Side-chain swaps in a minibinder against a Hydrogenobacter protein

The target was the nucleotidyltransferase substrate binding protein of Hydrogenobacter thermophilus.

Target sequence: MDKLLKQLGDFEKAVKRLMEALKLTQEEKHTELYSLLRDSSIQRFEFTFEIFWKLVKTAKNSFRWLTTGT

Starting binder sequence: MDEILKLLEEIDDEEFGDIKKILIKMFKAFSSKKVSLKALKKIYEKYKKALEKFGGPETKKELYKEIDEFLDEEMEKEEKEKKKKKKKKKKK

Backbone model:
């Protein structure tokens, strides 16, 4: 339970930081900073998906772990 | 969670629409508490396509292998359980 709550918080934080990076990238689209900001945003997207994957594994173990039996 | 979905809609669809859609799908999967193997596979496939489009192809080979193995294992468990049920029905 505590592990899932922490991972949810990490996921929400990662999404917010990614959204901030994407907004800044669009604002700087016609500047020298664009390629750096775009690459950073893609790295944040990859990180965000990794947290999502960890969430899925944790949630599946918590909700789909069934004891042997009827 | 409504605040994050509202912020996600502010992302420009022209340049980052694929990322936006994937993020929305990930958020809705956990909000509904309905994370199925089929839904997870769809999100994963769209994620891979988005990364190919944006030019980051080799940084995630180990992660992709882990996800592929996980999905393959879960699908095998479901098939083995179906085969066990068929064998039980054939025996008198």

All structures and changes in binding were computed, and none was measured.

The first candidate gave the binder proline in place of Phe27, arginine in place of Lys53 and glutamate in place of Phe54. It underperformed the starting design badly in silico and was dropped. Phe27 had rested on target Phe11, and Phe54 on target Arg38 and Ile42, but the variant could not be placed reliably on the target. Proline may have disrupted the second helix, and glutamate is a poor substitute for a packing ring.

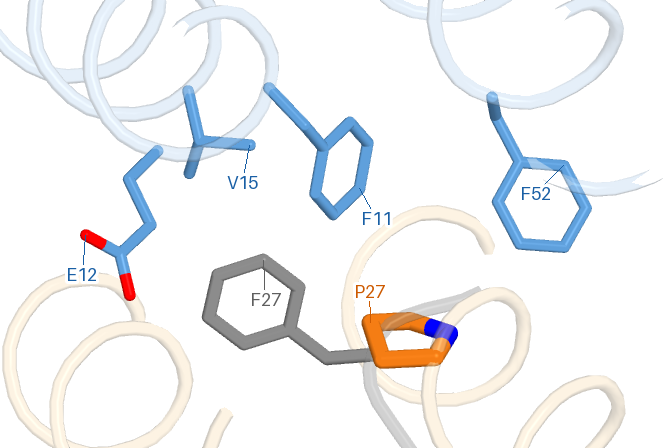
Proline in place of binder Phe27 near target Phe11, Glu12, Val15 and Phe52, with the old side chain gray, the new one orange and target residues blue. Dashes in these pictures mark polar contacts in a single prediction; the text counts only contacts that most of the models share.

Threonine in place of Leu40, with tyrosine in place of both Phe54 and Gly55, was predicted to boost binding, and this became the best design so far. Thr40 touched only target Val56, giving up Phe52 and Trp53, while Tyr54 kept target Ile42 but lost Arg38. Where glycine had made no lasting contact, Tyr55 lay against target Ile42 and Glu46 and hydrogen-bonded to the latter. That combination of ring and hydroxyl plausibly helped, though it was not tested alone.

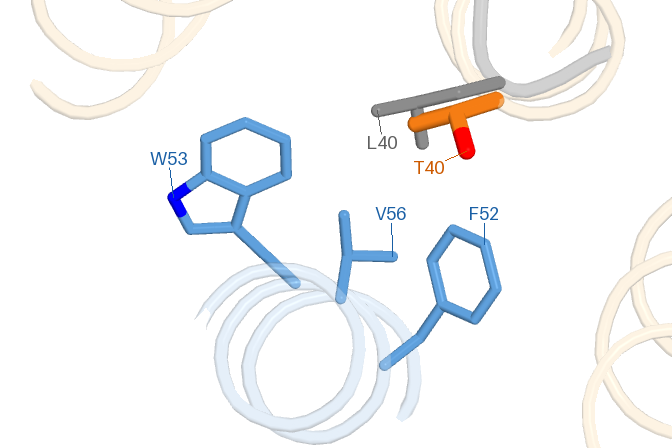
Threonine in place of binder Leu40, with target Phe52, Trp53 and Val56.

With leucine in place of both Phe27 and Phe30, the next candidate outperformed the best design so far in silico, and both swaps were kept. Leu27 still met target Phe11. Leu30 retained target Phe52 and Leu55, trading Leu8 and Val56 for Phe11. Smaller aliphatic groups may have fitted more easily among the target's rings.

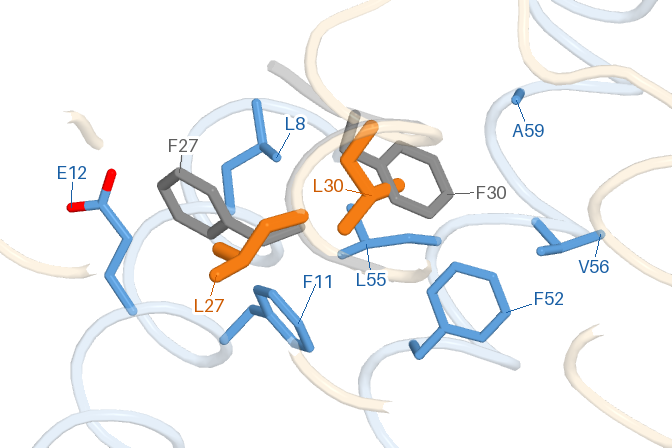
Leucines in place of binder Phe27 and Phe30, with target Leu8, Phe11, Phe52, Leu55 and Val56.

Glutamine in place of Ile22, isoleucine in place of Leu30 and glycine in place of Glu74 were predicted to diminish binding sharply and were discarded. Ile30 preserved leucine's contacts, but Gln22 set a polar amide against target Phe45. Gly74 gave up a salt bridge to target Lys60 and contact with Trp65, and glycine also tends to weaken a helix.

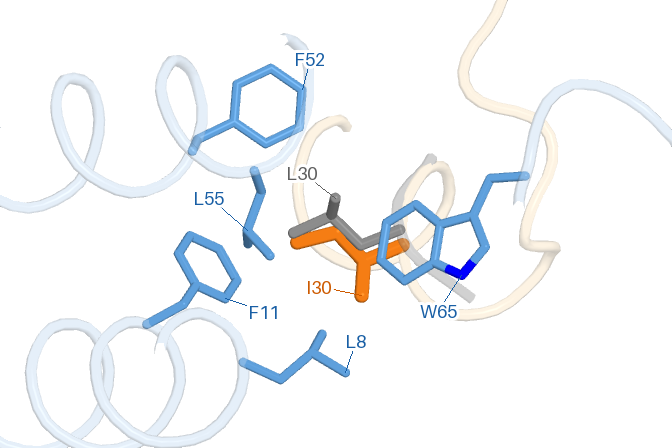
Isoleucine in place of binder Leu30, with target Phe11, Phe52, Leu55 and Trp65.

A candidate with valine in place of Tyr44 and histidine in place of Ile67 underperformed in silico and was set aside. Val44 reached target Phe49, which tyrosine had only grazed, and His67 kept target Phe49 and Trp53. These contacts did not explain the decline, although histidine's polarity may have suited that aromatic surface poorly.

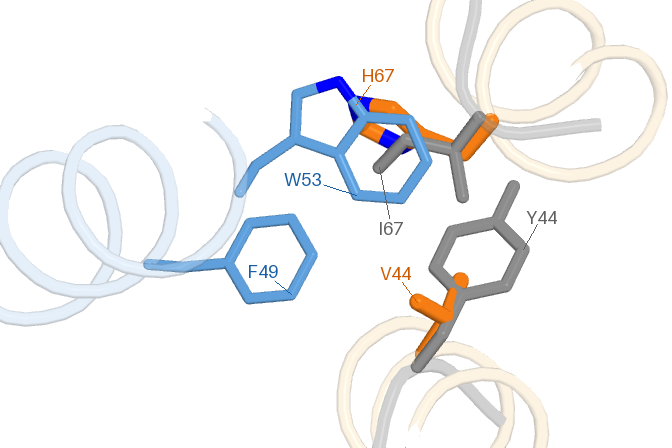
Valine in place of binder Tyr44 and histidine in place of Ile67, with target Phe49 and Trp53.

Proline in place of Glu14, valine in place of Leu30 and tryptophan in place of Phe70 were predicted to boost binding, and all three entered the best design so far. Val30 kept the same partners. Trp70 held target Trp53, Val56 and Lys60 and exchanged Trp65 for Lys57; a broad indole can cover the hydrocarbon stems of lysines. Pro14 scarcely touched the target but may have shaped its loop, since neighboring Asp13 gained a salt bridge to target Lys29 and a backbone hydrogen bond with Gln26.

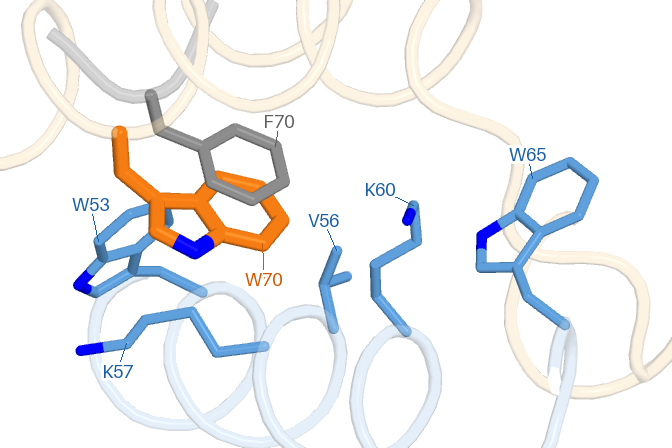
Tryptophan in place of binder Phe70, with target Trp53, Val56, Lys57, Lys60 and Trp65.

The next candidate carried methionine in place of Phe16, arginine in place of Lys60 and phenylalanine in place of Trp70. It underperformed in silico and was not kept. Met16 held target Leu22 and Arg38 but lost Thr25 and Ser41, and Phe70 lost target Val56. Despite its positive charge, Arg60 did not reproduce the binder lysine's salt bridges to target Glu46 and Glu50.

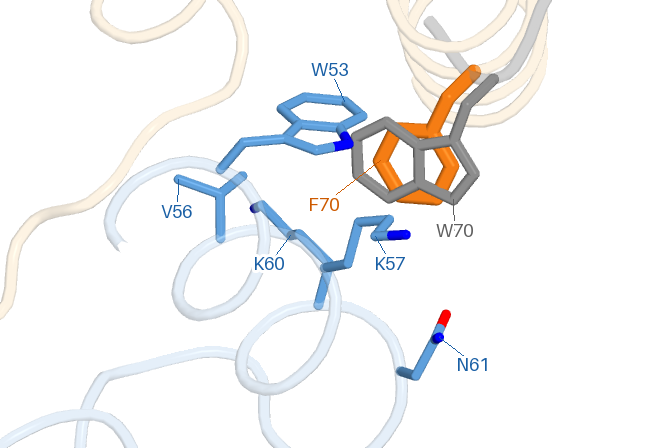
Phenylalanine in place of binder Trp70, with target Trp53, Val56, Lys57 and Lys60.

A large drop in binding was predicted for glycine in place of Glu15, serine in place of Phe16 and leucine in place of Ile43, and the candidate was rejected. Leu43 still met target Phe52. The two small loop residues, however, lost all stable contact, including glutamate's salt bridge to target Arg38 and the ring's packing on Leu22. Binder Asp13 also let go, suggesting that the loop had lost its anchors.

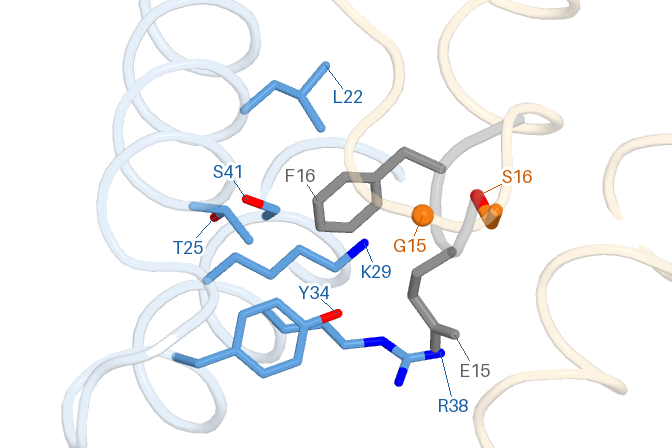
Glycine in place of binder Glu15 and serine in place of Phe16, with target Leu22, Thr25, Arg38 and Ser41.

Leucine in place of Ile11, histidine in place of Asp12 and phenylalanine in place of Glu74 underperformed by a wide margin in silico and were dropped. Leu11 kept target Leu22 and Lys23, but binder positions 10, 12 and 13 all lost their backbone hydrogen bonds with target Gln26. Phe74 could not form the salt bridge to target Lys60. Either loss of polar pairing could have mattered.

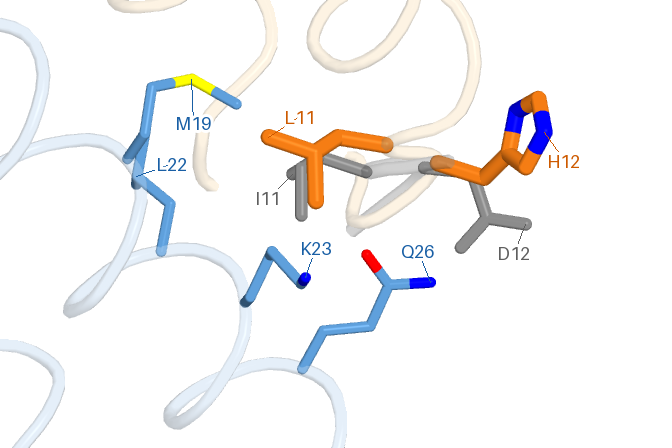
Leucine in place of binder Ile11 and histidine in place of Asp12, with target Leu22, Lys23 and Gln26.

Glutamine in place of Leu8, aspartate in place of Glu10 and phenylalanine in place of Ile11 were predicted to diminish binding and went no further. Asp10 kept its backbone bond with target Gln26, and Phe11 added target Met19. Yet polar Gln8 left Met19, and binder Ile4 lost both that residue and target Val15, so the first helix probably sat less snugly.

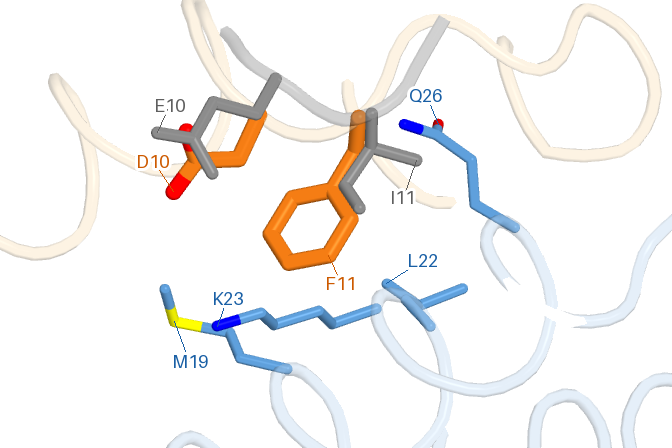
Aspartate in place of binder Glu10 and phenylalanine in place of Ile11, with target Met19, Leu22, Lys23 and Gln26.

With aspartate in place of Glu15 and histidine in place of Ile67, the design underperformed in silico, and neither swap was retained. The shorter acid hydrogen-bonded to target Tyr34 instead of pairing with Arg38. His67 formed hydrogen bonds to target Glu50 and Trp53 but left Phe49, while binder Lys60 lost its bridge to Glu50. The new bonds apparently did not make up for these losses.

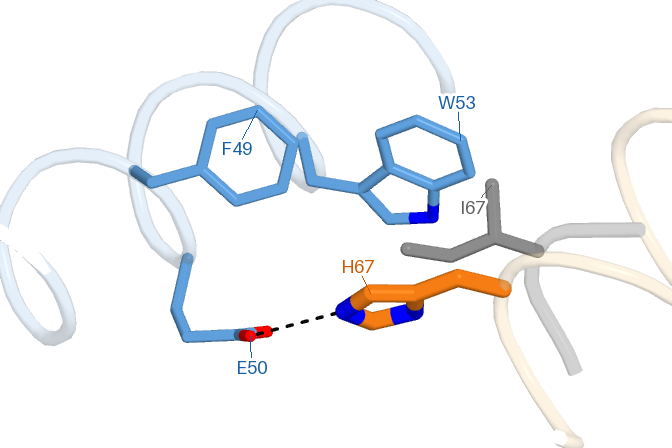
Histidine in place of binder Ile67, with target Phe49, Glu50 and Trp53.

Another candidate combined leucine in place of Phe16, isoleucine in place of Met26 and phenylalanine in place of Tyr55. It was predicted to diminish binding and was discarded. Each swap cost contacts: Leu16 lost target Arg38 and Ser41, Ile26 lost target Phe49, and Phe55, lacking a hydroxyl, lost target Glu46. Staying hydrophobic seemed insufficient without the original reach.

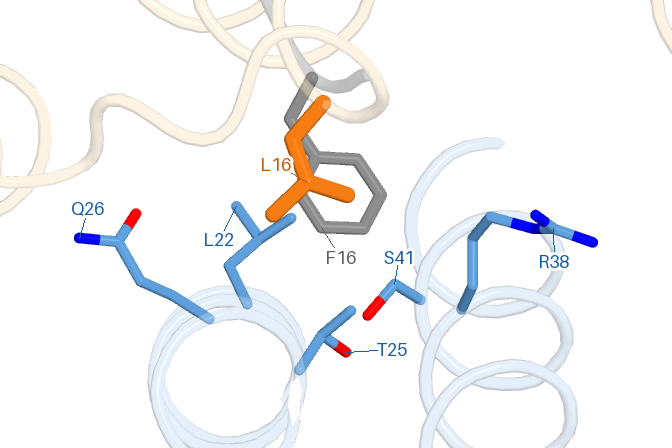
Leucine in place of binder Phe16, with target Leu22, Thr25, Arg38 and Ser41.

Glutamate in place of Asp12, phenylalanine in place of Glu15 and alanine in place of Tyr44 underperformed in silico and were rejected. Glu12 kept the backbone bond with target Gln26. Phe15 lay against target Arg38 and Ile42 but offered no charge for a salt bridge, and Ala44 only brushed target Phe49, on which tyrosine had by then settled.

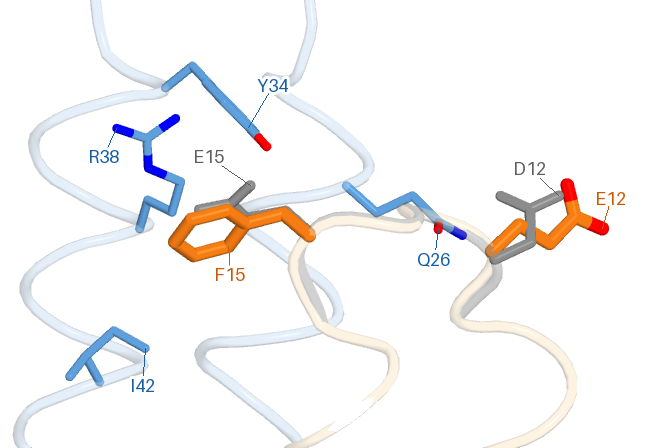
Glutamate in place of binder Asp12 and phenylalanine in place of Glu15, with target Gln26, Tyr34, Arg38 and Ile42.

Leucine in place of Met26, with phenylalanine in place of both Tyr47 and Trp70, was predicted to diminish binding greatly and was not adopted. Phe47 kept target Phe45, Glu46 and Phe49, whereas Leu26 lost target Phe11 and Phe70 again lost Val56. Methionine's long, flexible chain may have spanned the target's rings better than either branched replacement, though these contacts hardly accounted for so large a decline.

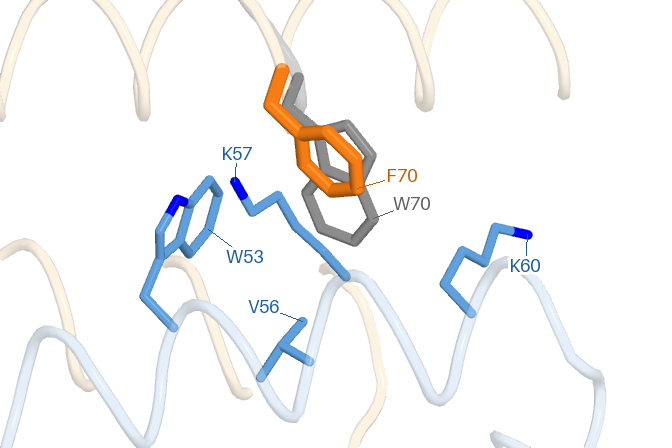
Phenylalanine in place of binder Trp70, with target Trp53, Val56, Lys57 and Lys60.

Aspartate in place of Glu15, paired with valine in place of Tyr44, underperformed in silico and was dropped. This time Asp15 kept the salt bridge to target Arg38, although it no longer packed against it, and Val44 still met target Phe49. Charge pairing alone was thus not enough, and the longer glutamate or larger tyrosine may have supplied useful surface.

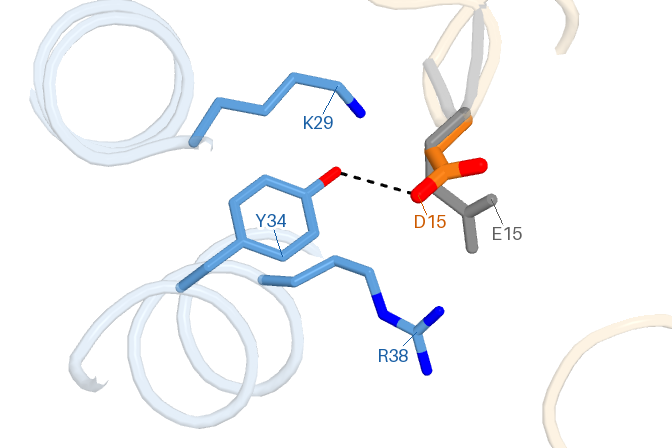
Aspartate in place of binder Glu15, with target Lys29, Tyr34 and Arg38.

Isoleucine in place of Leu7 and glutamate in place of Lys34 were predicted to leave binding about the same, so the best design so far stood. Ile7 sat more firmly on target Met19, while binder Ile4 lost target Val15. Position 34 had no lasting contact with either charge, which probably explained its tolerance.

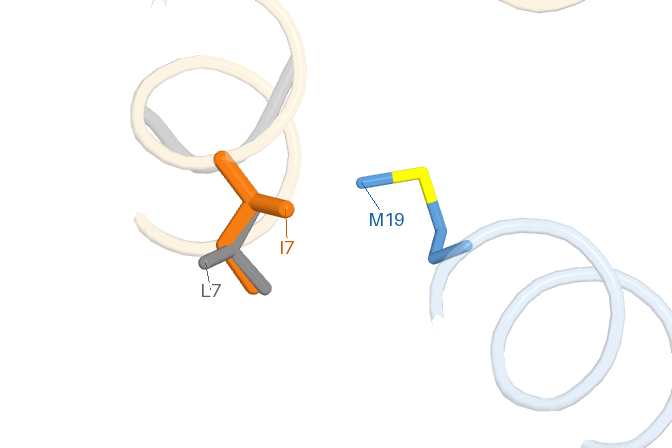
Isoleucine in place of binder Leu7, with target Met19.

Threonine in place of Asp12 and valine in place of Ile22 roughly matched the best design so far in silico and were not carried forward. Thr12 kept the backbone bond with target Gln26 and added another hydrogen bond to it. Val22 still covered target Phe45, suggesting that a smaller nonpolar group sufficed there.

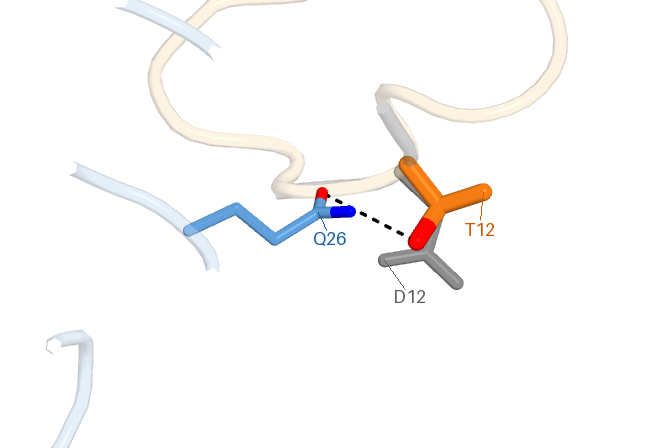
Threonine in place of binder Asp12, with target Gln26.

The best design overall was the sixth candidate, which carried Pro14, Leu27, Val30, Thr40, Tyr54, Tyr55 and Trp70. It far outperformed the starting design in silico, and its interface was modelled with confidence.

Final binder sequence: MDEILKLLEEIDDPEFGDIKKILIKMLKAVSSKKVSLKATKKIYEKYKKALEKYYGPETKKELYKEIDEWLDEEMEKEEKEKKKKKKKKKKK

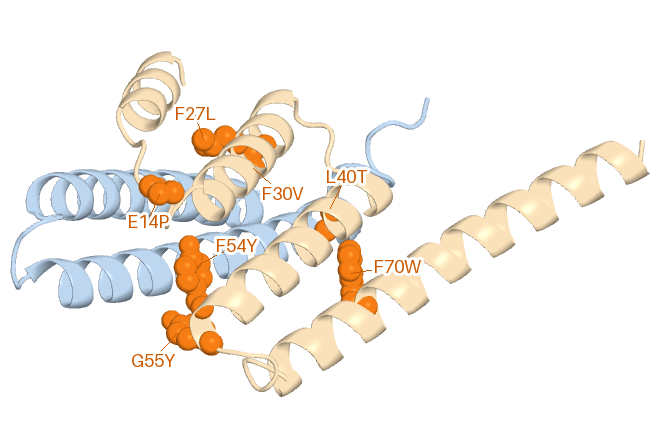
The final complex, with the target pale blue, the binder pale orange and side chains that differ from the start as orange spheres.

The predictions favored a hydrophobic center with polar pairs around it, although swaps always came in groups and individual roles remain inferences. On the binder, methionine at 26 and a compact aliphatic residue at 30 covered target Phe11 and Phe52. Isoleucine or valine at 22 and tyrosine at 47 met target Phe45, while Tyr44 and Ile67 met target Phe49. Tryptophan at 70 lay across target Trp53, Val56 and Lys57, phenylalanine at 16 anchored the loop on target Leu22, and Ile4 and Leu8 covered target Met19.

Among polar contacts, the predictions favored binder Asp13, Glu15 and Glu74 opposite target Lys29, Arg38 and Lys60, respectively. They also favored binder Tyr55 and Lys60 beside target Glu46, and a loop backbone able to bond with target Gln26. They argued against proline within the second helix, polar groups at binder positions 8, 22 and 67, smaller residues at 15 and 16, branched replacements for Met26, and removal of the acid at 74.